A binder for this site must solve a mixed chemical problem: covering greasy side chains while also satisfying the amides, hydroxyls and charges around them. The target is a DUF2007 domain-containing protein from Chitinophagaceae, and the site spans helices, loops and strands. Every structure and binding outcome here is computed by a predictive model, not measured.

Target sequence: MKTSFSPEIITAVKNELAQLDLSTIEVDGVDMLPSQCYHFGLEPAHVLFNTNCPDTLKEKVESILSKYTQDDESSSQ

Starting antibody Fv: VH: QVQLQQSRAELARPGASVKMSCKASGYTFTKYIMQWVKQRPGQALEWIGYIFPFNGEIKNNQKFKDKATLTADKSSSTAYMQLSSLTSDDSAVYYCARTDGEEVYWGQGTTLTVSS VL: DIVLTQSPAILSVTPGDSVSLSCRASQSVEKNLHWYQQRSHESPRLLITYGTTLQSGIPSRFSGNGSGTDFTLNINSVETEDFGMYFCQQLDGTPWTFGGGTKLEIK

Here is the predicted structure of the unmutated complex.
């Protein structure tokens, strides 16, 4: 998902993503921080997932971003 | 089931140091941060900081930076907090709490009394 | 530091009353706010996470709403076991500060 976020929304997204790093996840038998499995980029705001990122983490990250997109039919997908 | 067993009540003199413990069981100690919270009698909770045993990361409330030192021992699944240069203002109940941002599990608290 | 202001400081009610407790943040914390109950001589008990999510084992008479700077904890039909202290905590930025608390007491 790529979109143009205001500086305030970028801060909010980063803060929610940082909350995920309060615990580890297990990827292929190895414990790591959730932030090690994706990249949150700017300009425009977007997320790139590593190949072996767990689907449950992808869903959480996408759910966080979707809170801050426009609430219409295209954003609810 | 998650349990956090904190060390016994402490009685100390001003200027001394005390090190209290929080022993974790029922989960993998290194997978979650451990935070520490202060509560003086009849007063609000104050956040001291956390330690993440996974990588040793510490976040401190600046107010407690020179007062409280957080450590963790992975082999015993125990978090420690040392309080230095004690004053009567340090008399409080101190809690450890495990959190992942969504769930929070609390220890029973350790009461510290600092009296001259 | 983000300051959380809780009001009222003391709320005296009769069992069966419905009440609302306020927590106001000095800056937006989005939804990164938790509510706790603390009875005398006990550890805090988590009630609500992220402003609105009721925790497992917490009676449905508790609810939370709000985002940004203004948050409310609602207790519908207060029961005798509900008397005690209520605190909010923000997790938007360290230090993860607490509010000053609201004491819910029997009238």
């Amino acid at each position: 998902m790529k979109t143009s976020f205001s500086p305030e929304i970028i801060t909010a997204v980063k803060n929610e993503l940082a909350q995920l790093d309060l615990s580890t996840i297990e990827v292929d038998g190895v414990d790591m921080l959730p932030s090690q499995c994706y990249h949150f980029g700017l300009e425009p705001a977007h997320v790139l997932f590593n190949t072996n990122c767990p689907d449950t983490l992808k869903e959480k990250v996408e759910s966080i971003l979707s809170k801050y997109t426009q609430d219409d039919e295209s954003s609810s997908q | 089931q998650v349990q956090l067993q904190q060390s016994r009540a402490e009685l100390a003199r001003p200027g001394a140091s005390v090190k209290m413990s929080c022993k974790a069981s029922g989960y993998t100690f290194t997978k979650y941060i451990m935070q520490w919270v202060k509560q003086r009698p009849g007063q609000a909770l104050e956040w001291i900081g956390y330690i993440f045993p996974f990588n040793g990361e510490i976040k401190n409330n600046q107010k407690f930076k020179d007062k409280a030192t957080l450590t963790a021992d992975k082999s015993s699944s125990t978090a420690y907090m040392q309080l230095s240069s004690l004053t009567s203002d340090d008399s409080a109940v101190y809690y450890c709490a495990r959190t992942d941002g969504e769930e929070v599990y609390w220890g029973q608290g350790t009461t510290l009394t600092v009296s001259s | 530091d983000i300051v959380l202001t809780q009001s009222p400081a003391i709320l005296s009610v009769t069992p069966g009353d419905s009440v609302s407790l306020s927590c106001r943040a000095s800056q937006s914390v989005e939804k990164n706010l938790h509510w706790y109950q603390q009875r005398s001589h006990e550890s805090p008990r988590l009630l609500i996470t992220y402003g609105t999510t009721l925790q497992s084992g917490i009676p449905s008479r508790f609810s939370g709403n709000g985002s940004g700077t203004d948050f409310t904890l609602n207790i519908n039909s207060v029961e005798t076991e509900d008397f005690g202290m209520y605190f909010c905590q923000q997790l938007d930025g360290t230090p993860w500060t607490f509010g000053g608390g609201t004491k819910l007491e029997i009238k």

Numbering runs sequentially along each chain, and binder residues are marked VH or VL. At the start, VH meets the target loop L22 to T24 and the stretch D31 to L33. VL reaches target L22 as well as A12, N15 and Q19 on a helix. Each candidate is made from the running best, initially the starting design, and compared with it.

Is the VH Y50I variant likely to gain or lose affinity? This CDR-H2 tyrosine rests against target L22.

Result: Likely to lose a great deal, so the starting design stays. The model cannot place the candidate reliably. Isoleucine is hydrophobic too, which suggests that the reach or flat shape of the ring matters beside L22.

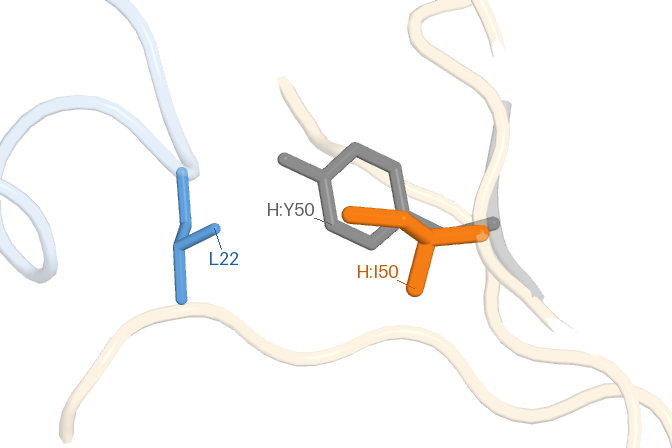
VH Y50I overlaid on the earlier pose near target L22, with the old side chain gray, the new one orange and the target blue. Only one of the repeated predictions is pictured each time, with dashes for its possible hydrogen bonds; some don't hold up in repeat predictions, and the text doesn't count them.

Does VL E30G give better predicted affinity than the running best has? The glutamate, in CDR-L1, lies against target A12.

Result: Yes, better predicted affinity, and the edit is carried forward. Glycine only grazes target A12 and Y68, but neighbouring VL K31 now contacts target K67 and Y68, with a backbone hydrogen bond to Y68. Removing a sizeable acid from beside an acidic helix may let the loop settle closer.

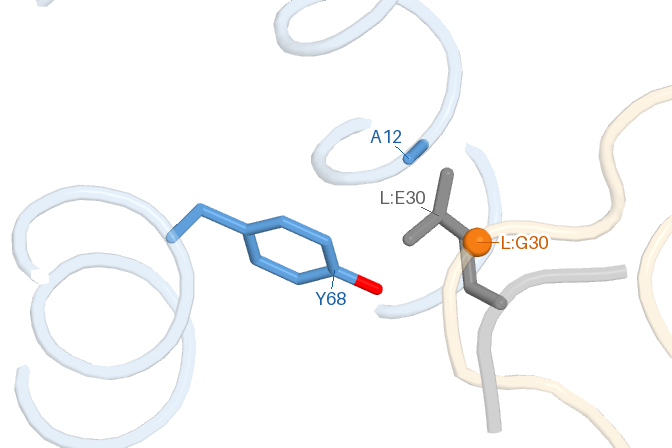
VL E30G beside target A12 and Y68.

Is predicted binding gained or reduced with VH K31I/D100E plus VL Y50W? VH K31 in CDR-H1 forms a salt bridge with target D31 and a main-chain hydrogen bond with T24. VH D100 in CDR-H3 brushes target Q19, L22 and S23. VL Y50 in CDR-L2 lies against target E16 and Q19, hydrogen bonding to the latter.

Result: Sharply reduced in the prediction, and the edits are dropped. No dependable complex emerges. The missing lysine charge is a plausible cause, but this candidate cannot separate the edits.

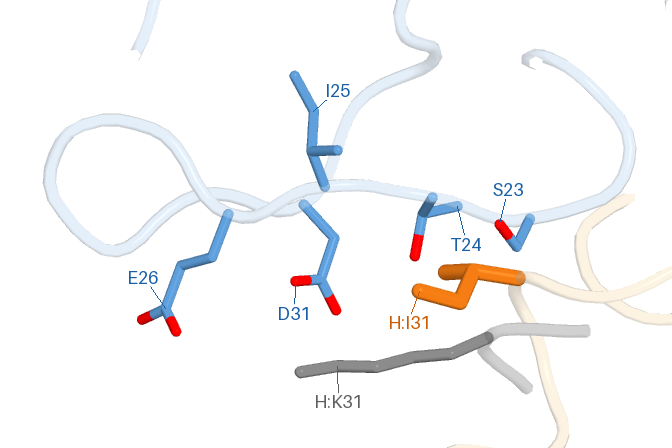
VH K31I overlaid on the earlier pose, near target T24, E26 and D31.

Is a variant with VH Y32D/I33Y plus VL K31F likely to gain or lose affinity? In CDR-H1, VH Y32 touches target S23, while VH I33 leans on target L22 and pairs with its backbone. VL K31 contacts target K67 and Y68 and forms a salt bridge with D71.

Result: Likely to lose heavily, so the running best stands. The binding geometry becomes uncertain. Crowding at target L22, a new acid near an acidic surface or the lost salt bridge could each contribute.

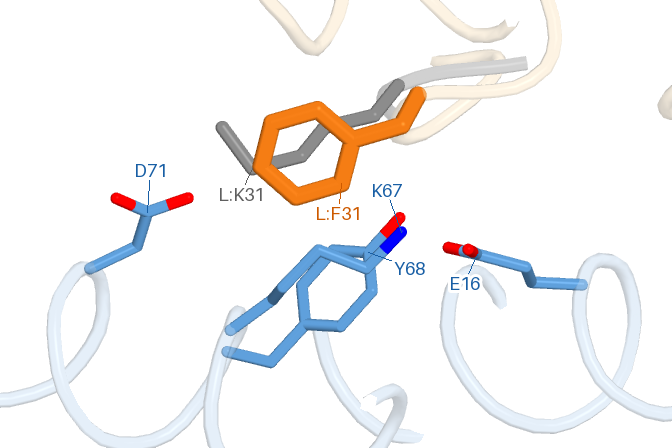
VL K31F overlaid on the earlier pose, among target E16, K67, Y68 and D71.

Does VH K31L alone improve predicted affinity? This is the lysine that pairs with target D31 and bonds to the T24 backbone.

Result: No, predicted affinity is far poorer, and lysine stays. The model finds no convincing placement. Leucine offers the same backbone groups, so the likely cause is the exchange of a positive charge for a greasy group beside target D31.

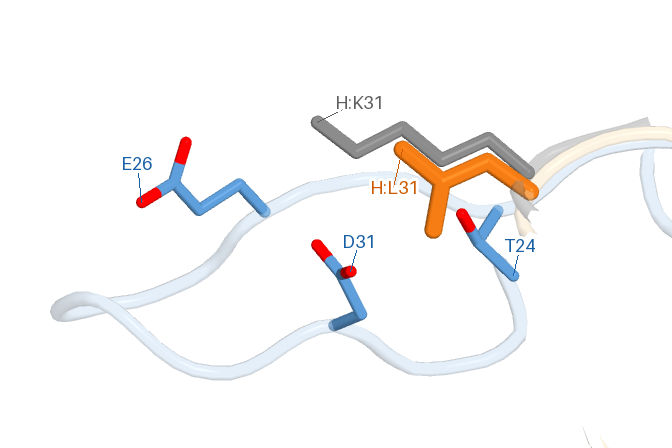
VH K31L overlaid on the earlier pose, near target T24, E26 and D31.

Is modelled binding gained or reduced with VH G101D? This CDR-H3 glycine makes only glancing contact with target Q19 and L22.

Result: Gained in the model, and the candidate becomes the running best. The aspartate sits against target L20 and forms a salt bridge with K60. An acid probably suits this spot because it finds a local positive charge on a largely acidic target.

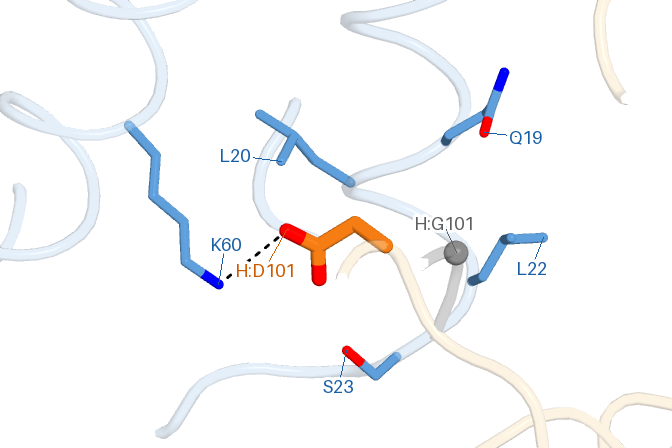
VH G101D with target Q19, L20, L22, S23 and K60.

Is a variant with VH D100S/E102D plus VL L91R likely to gain or lose affinity? In CDR-H3, VH D100 skims target L22 and S23, and VH E102 pairs with target K60. VL L91 in CDR-L3 hydrogen bonds to target Q19 through its backbone.

Result: Likely to gain affinity, and all three edits are carried forward. VH S100 still skims the same residues, and VH D102 keeps the salt bridge. VL R91 retains the backbone bond, adds a side-chain hydrogen bond and lies along target Q19. Elsewhere, VH F54 gains contact with target M32, and VL N32 shifts from target E16 to Q19. The fuller hold on Q19 may help, though no edit can be credited alone.

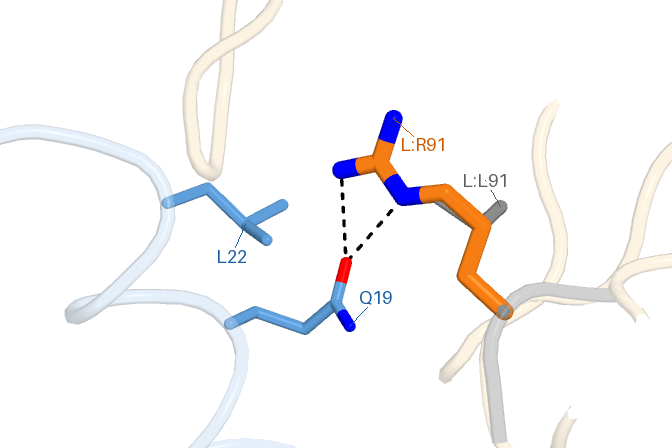
VL L91R beside target Q19 and L22.

Does VL S28E give better predicted affinity than the running best has? This CDR-L1 serine hydrogen bonds to target E8.

Result: No, predicted affinity is about equal, and serine stays. The glutamate makes no lasting contact with the target, suggesting that the bond to E8 contributes little.

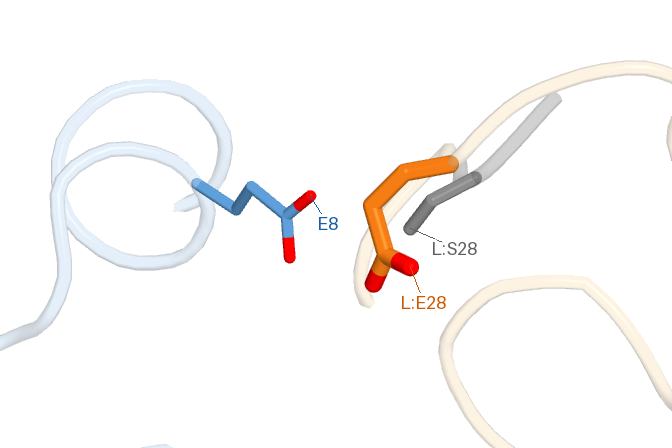
VL S28E near target E8.

Is predicted binding gained or reduced with VH Y50E/F52L plus VL Y50G? VH Y50 touches target L22, and VH F52, also in CDR-H2, covers target L22, S23, T24 and L33. VL Y50 lies over target E16 and Q19.

Result: Greatly reduced in the prediction, and the edits are discarded. No trustworthy arrangement is found. Losing these rings probably strips away much of the fitted surface, although their separate shares are unknown.

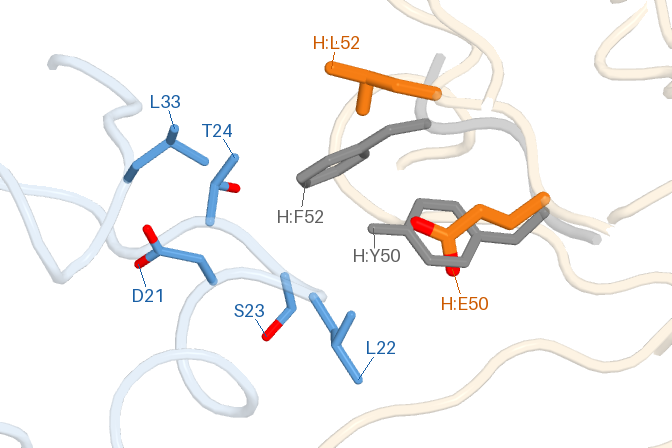
VH Y50E/F52L overlaid on the earlier pose, near target L22, S23, T24 and L33.

Is a variant with VH F54E plus VL G30F/R91S likely to gain or lose affinity? VH F54 in CDR-H2 rests on target T24, D31, M32 and L33. VL G30 grazes target A12 and Y68, and VL R91 holds target Q19.

Result: Likely to lose a great deal, so the running best remains. The model cannot settle on a complex. An acid facing target D31, bulk in place of glycine and a lost side-chain bond to Q19 are all possible causes.

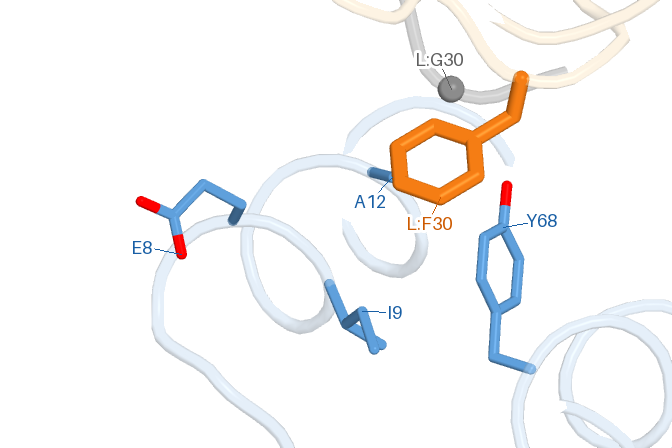
VL G30F with target E8, I9, A12 and Y68.

Does VL N32L improve predicted affinity? The asparagine, in CDR-L1, touches target Q19.

Result: No, predicted affinity is about equal, and the edit is not kept. Leucine spreads across target N15, E16 and Q19, but backbone hydrogen bonds from VL K31 to target Y68 and from VL D92 to target N15 disappear. The gains and losses may cancel.

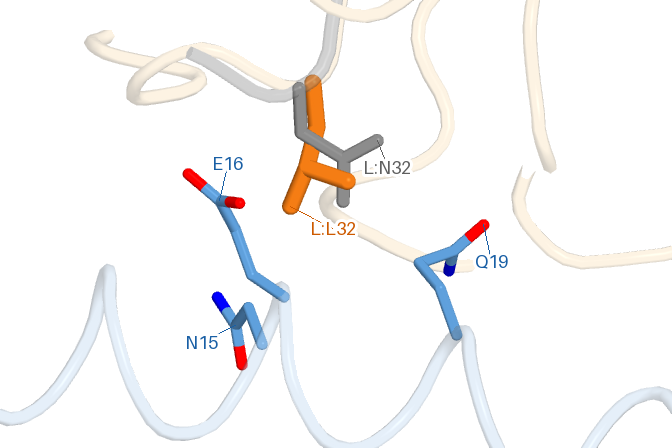
VL N32L against target N15, E16 and Q19.

Is modelled binding gained or reduced with VH F52Y? The phenylalanine covers target L22, S23, T24 and L33.

Result: Neither; it is essentially unchanged in the model, and phenylalanine stays. Tyrosine keeps those contacts, reaches target D21 and hydrogen bonds to the backbone of D21, S23 and T24. VH K31 also gains a salt bridge with target E26. The new bonds may only repay the cost of taking polar groups out of water.

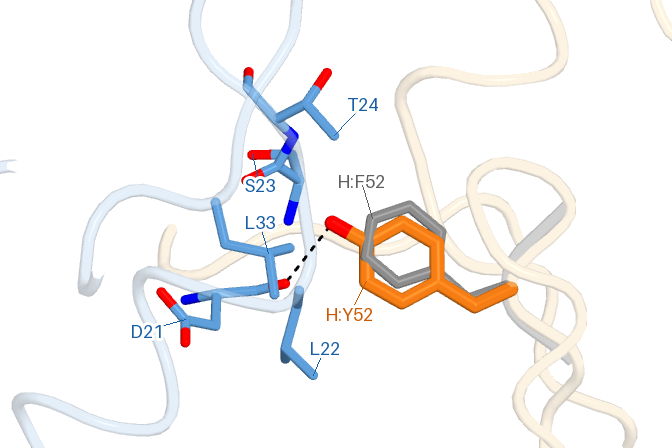
VH F52Y with target D21, L22, S23, T24 and L33.

Is the VL K31Q variant likely to gain or lose affinity? This lysine lies against target K67 and Y68, bonds to Y68 through its backbone and pairs with D71.

Result: Likely neither; affinity probably holds, and the running best is unchanged. Glutamine keeps the K67 contact and the backbone bond but loses the salt bridge and the packing against Y68. Meanwhile VH K31 picks up target E26. The pairing with D71 seems dispensable, or its loss is offset.

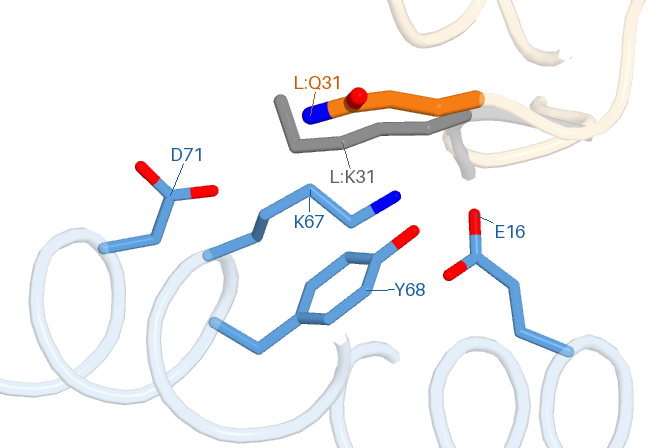
VL K31Q among target E16, K67, Y68 and D71.

Does VL S28Y give better predicted affinity than the running best has? The serine offers a hydrogen bond to target E8.

Result: No, predicted affinity is much the same, so serine remains. Tyrosine trades the bond for contact with target E8 and I9. With serine, glutamate and tyrosine faring alike, this position appears peripheral.

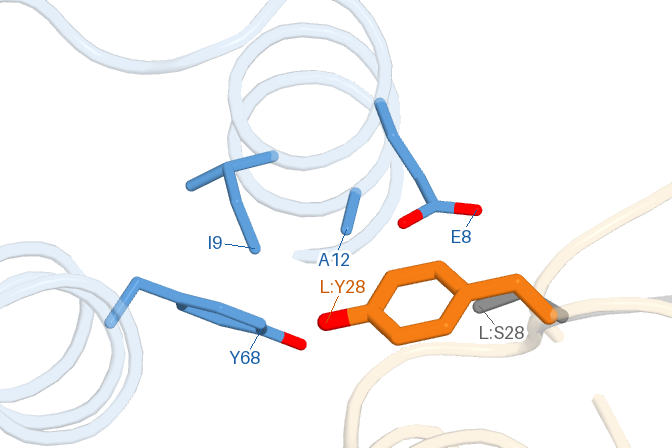
VL S28Y near target E8, I9, A12 and Y68.

Is predicted binding gained or reduced with VH D101E? The aspartate touches target Q19 and L20 and pairs with K60.

Result: Neither; predicted binding is about level, and aspartate stays. Glutamate makes the same contacts, while VH D102 loses its salt bridge to target K60 and VL Y50 no longer rests on target Q19. Either acid seems adequate here, and K60 may not need an additional partner.

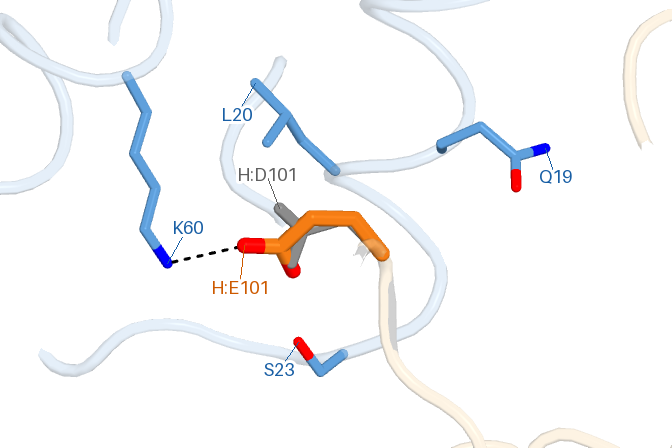
VH D101E with target Q19, L20, S23 and K60.

Is a variant with VH F54Y/D101G plus VL R91I likely to gain or lose affinity? VH F54 covers target T24 and D31 to L33, VH D101 meets target Q19, L20 and K60, and VL R91 hydrogen bonds to target Q19.

Result: Likely to lose heavily, and the edits are dropped. VH Y54 bonds to the target D31 backbone but leaves M32. VH G101 loses target L20 and K60, and VL I91 keeps its packing and backbone bond to Q19 without the side-chain bond. VL N32 and Y50 stop resting on Q19, though Y50 gains a hydrogen bond to it. The earlier gain from VH G101D makes its reversal a suspect, but the other edits may share the cost.

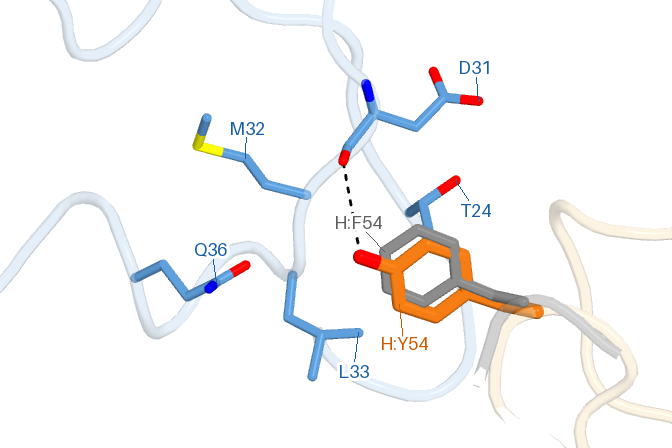
VH F54Y with target T24, D31, M32, L33 and Q36.

Does VH I33V improve predicted affinity? The isoleucine leans on target L22, and their backbones share a hydrogen bond.

Result: No, predicted affinity is about equal, and isoleucine stays. Valine preserves both interactions, and VH K31 gains a salt bridge with target E26. A slightly smaller branched side chain apparently serves as well.

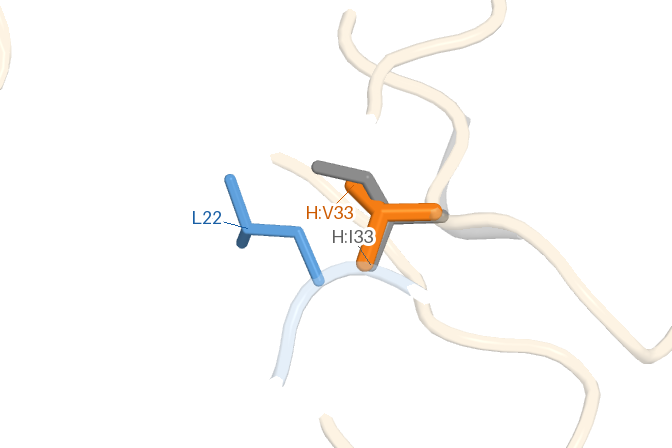
VH I33V beside target L22.

The overall best design carries VH D100S/G101D/E102D and VL E30G/L91R. It is predicted to bind far better than the start, and its interface is modelled with confidence.

Final sequence: VH: QVQLQQSRAELARPGASVKMSCKASGYTFTKYIMQWVKQRPGQALEWIGYIFPFNGEIKNNQKFKDKATLTADKSSSTAYMQLSSLTSDDSAVYYCARTSDDEVYWGQGTTLTVSS VL: DIVLTQSPAILSVTPGDSVSLSCRASQSVGKNLHWYQQRSHESPRLLITYGTTLQSGIPSRFSGNGSGTDFTLNINSVETEDFGMYFCQQRDGTPWTFGGGTKLEIK

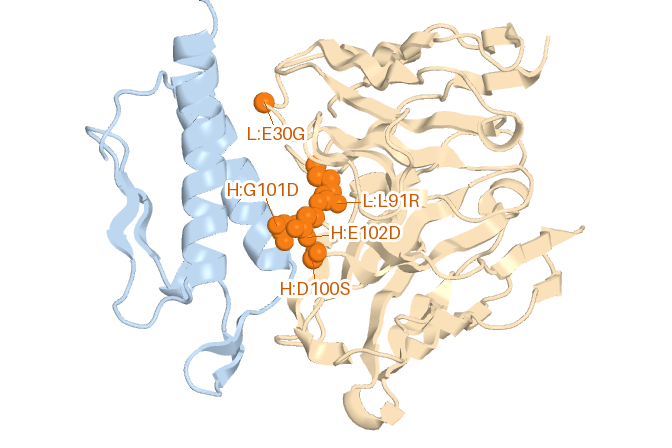
The final complex, with the target pale blue, the binder pale orange and side chains that differ from the start as orange spheres.

The predictions favor a hydrophobic, largely aromatic cover over target L22 to T24, M32 and L33, supplied by VH Y32, I33, Y50, F52 and F54 with VL W96. They support keeping the ring at VH 50, and accept phenylalanine or tyrosine at VH 52 and isoleucine or valine at VH 33. Around this core they favor locally matched charges: lysine at VH 31 facing target D31, and either acid at VH 101 facing target K60. Along the target helix they prefer glycine at VL 30. Arginine at VL 91 engages target Q19 in the best design, though its evidence comes only from combined edits.

The predictions argue against an aliphatic residue at VH 31, isoleucine at VH 50, glycine at VH 101, glutamate at VL 30, and removing several interface rings together. VL 28, 31 and 32 tolerate the single edits tried, but extra contacts at VL 32 or VH 52 bring no clear gain in predicted affinity.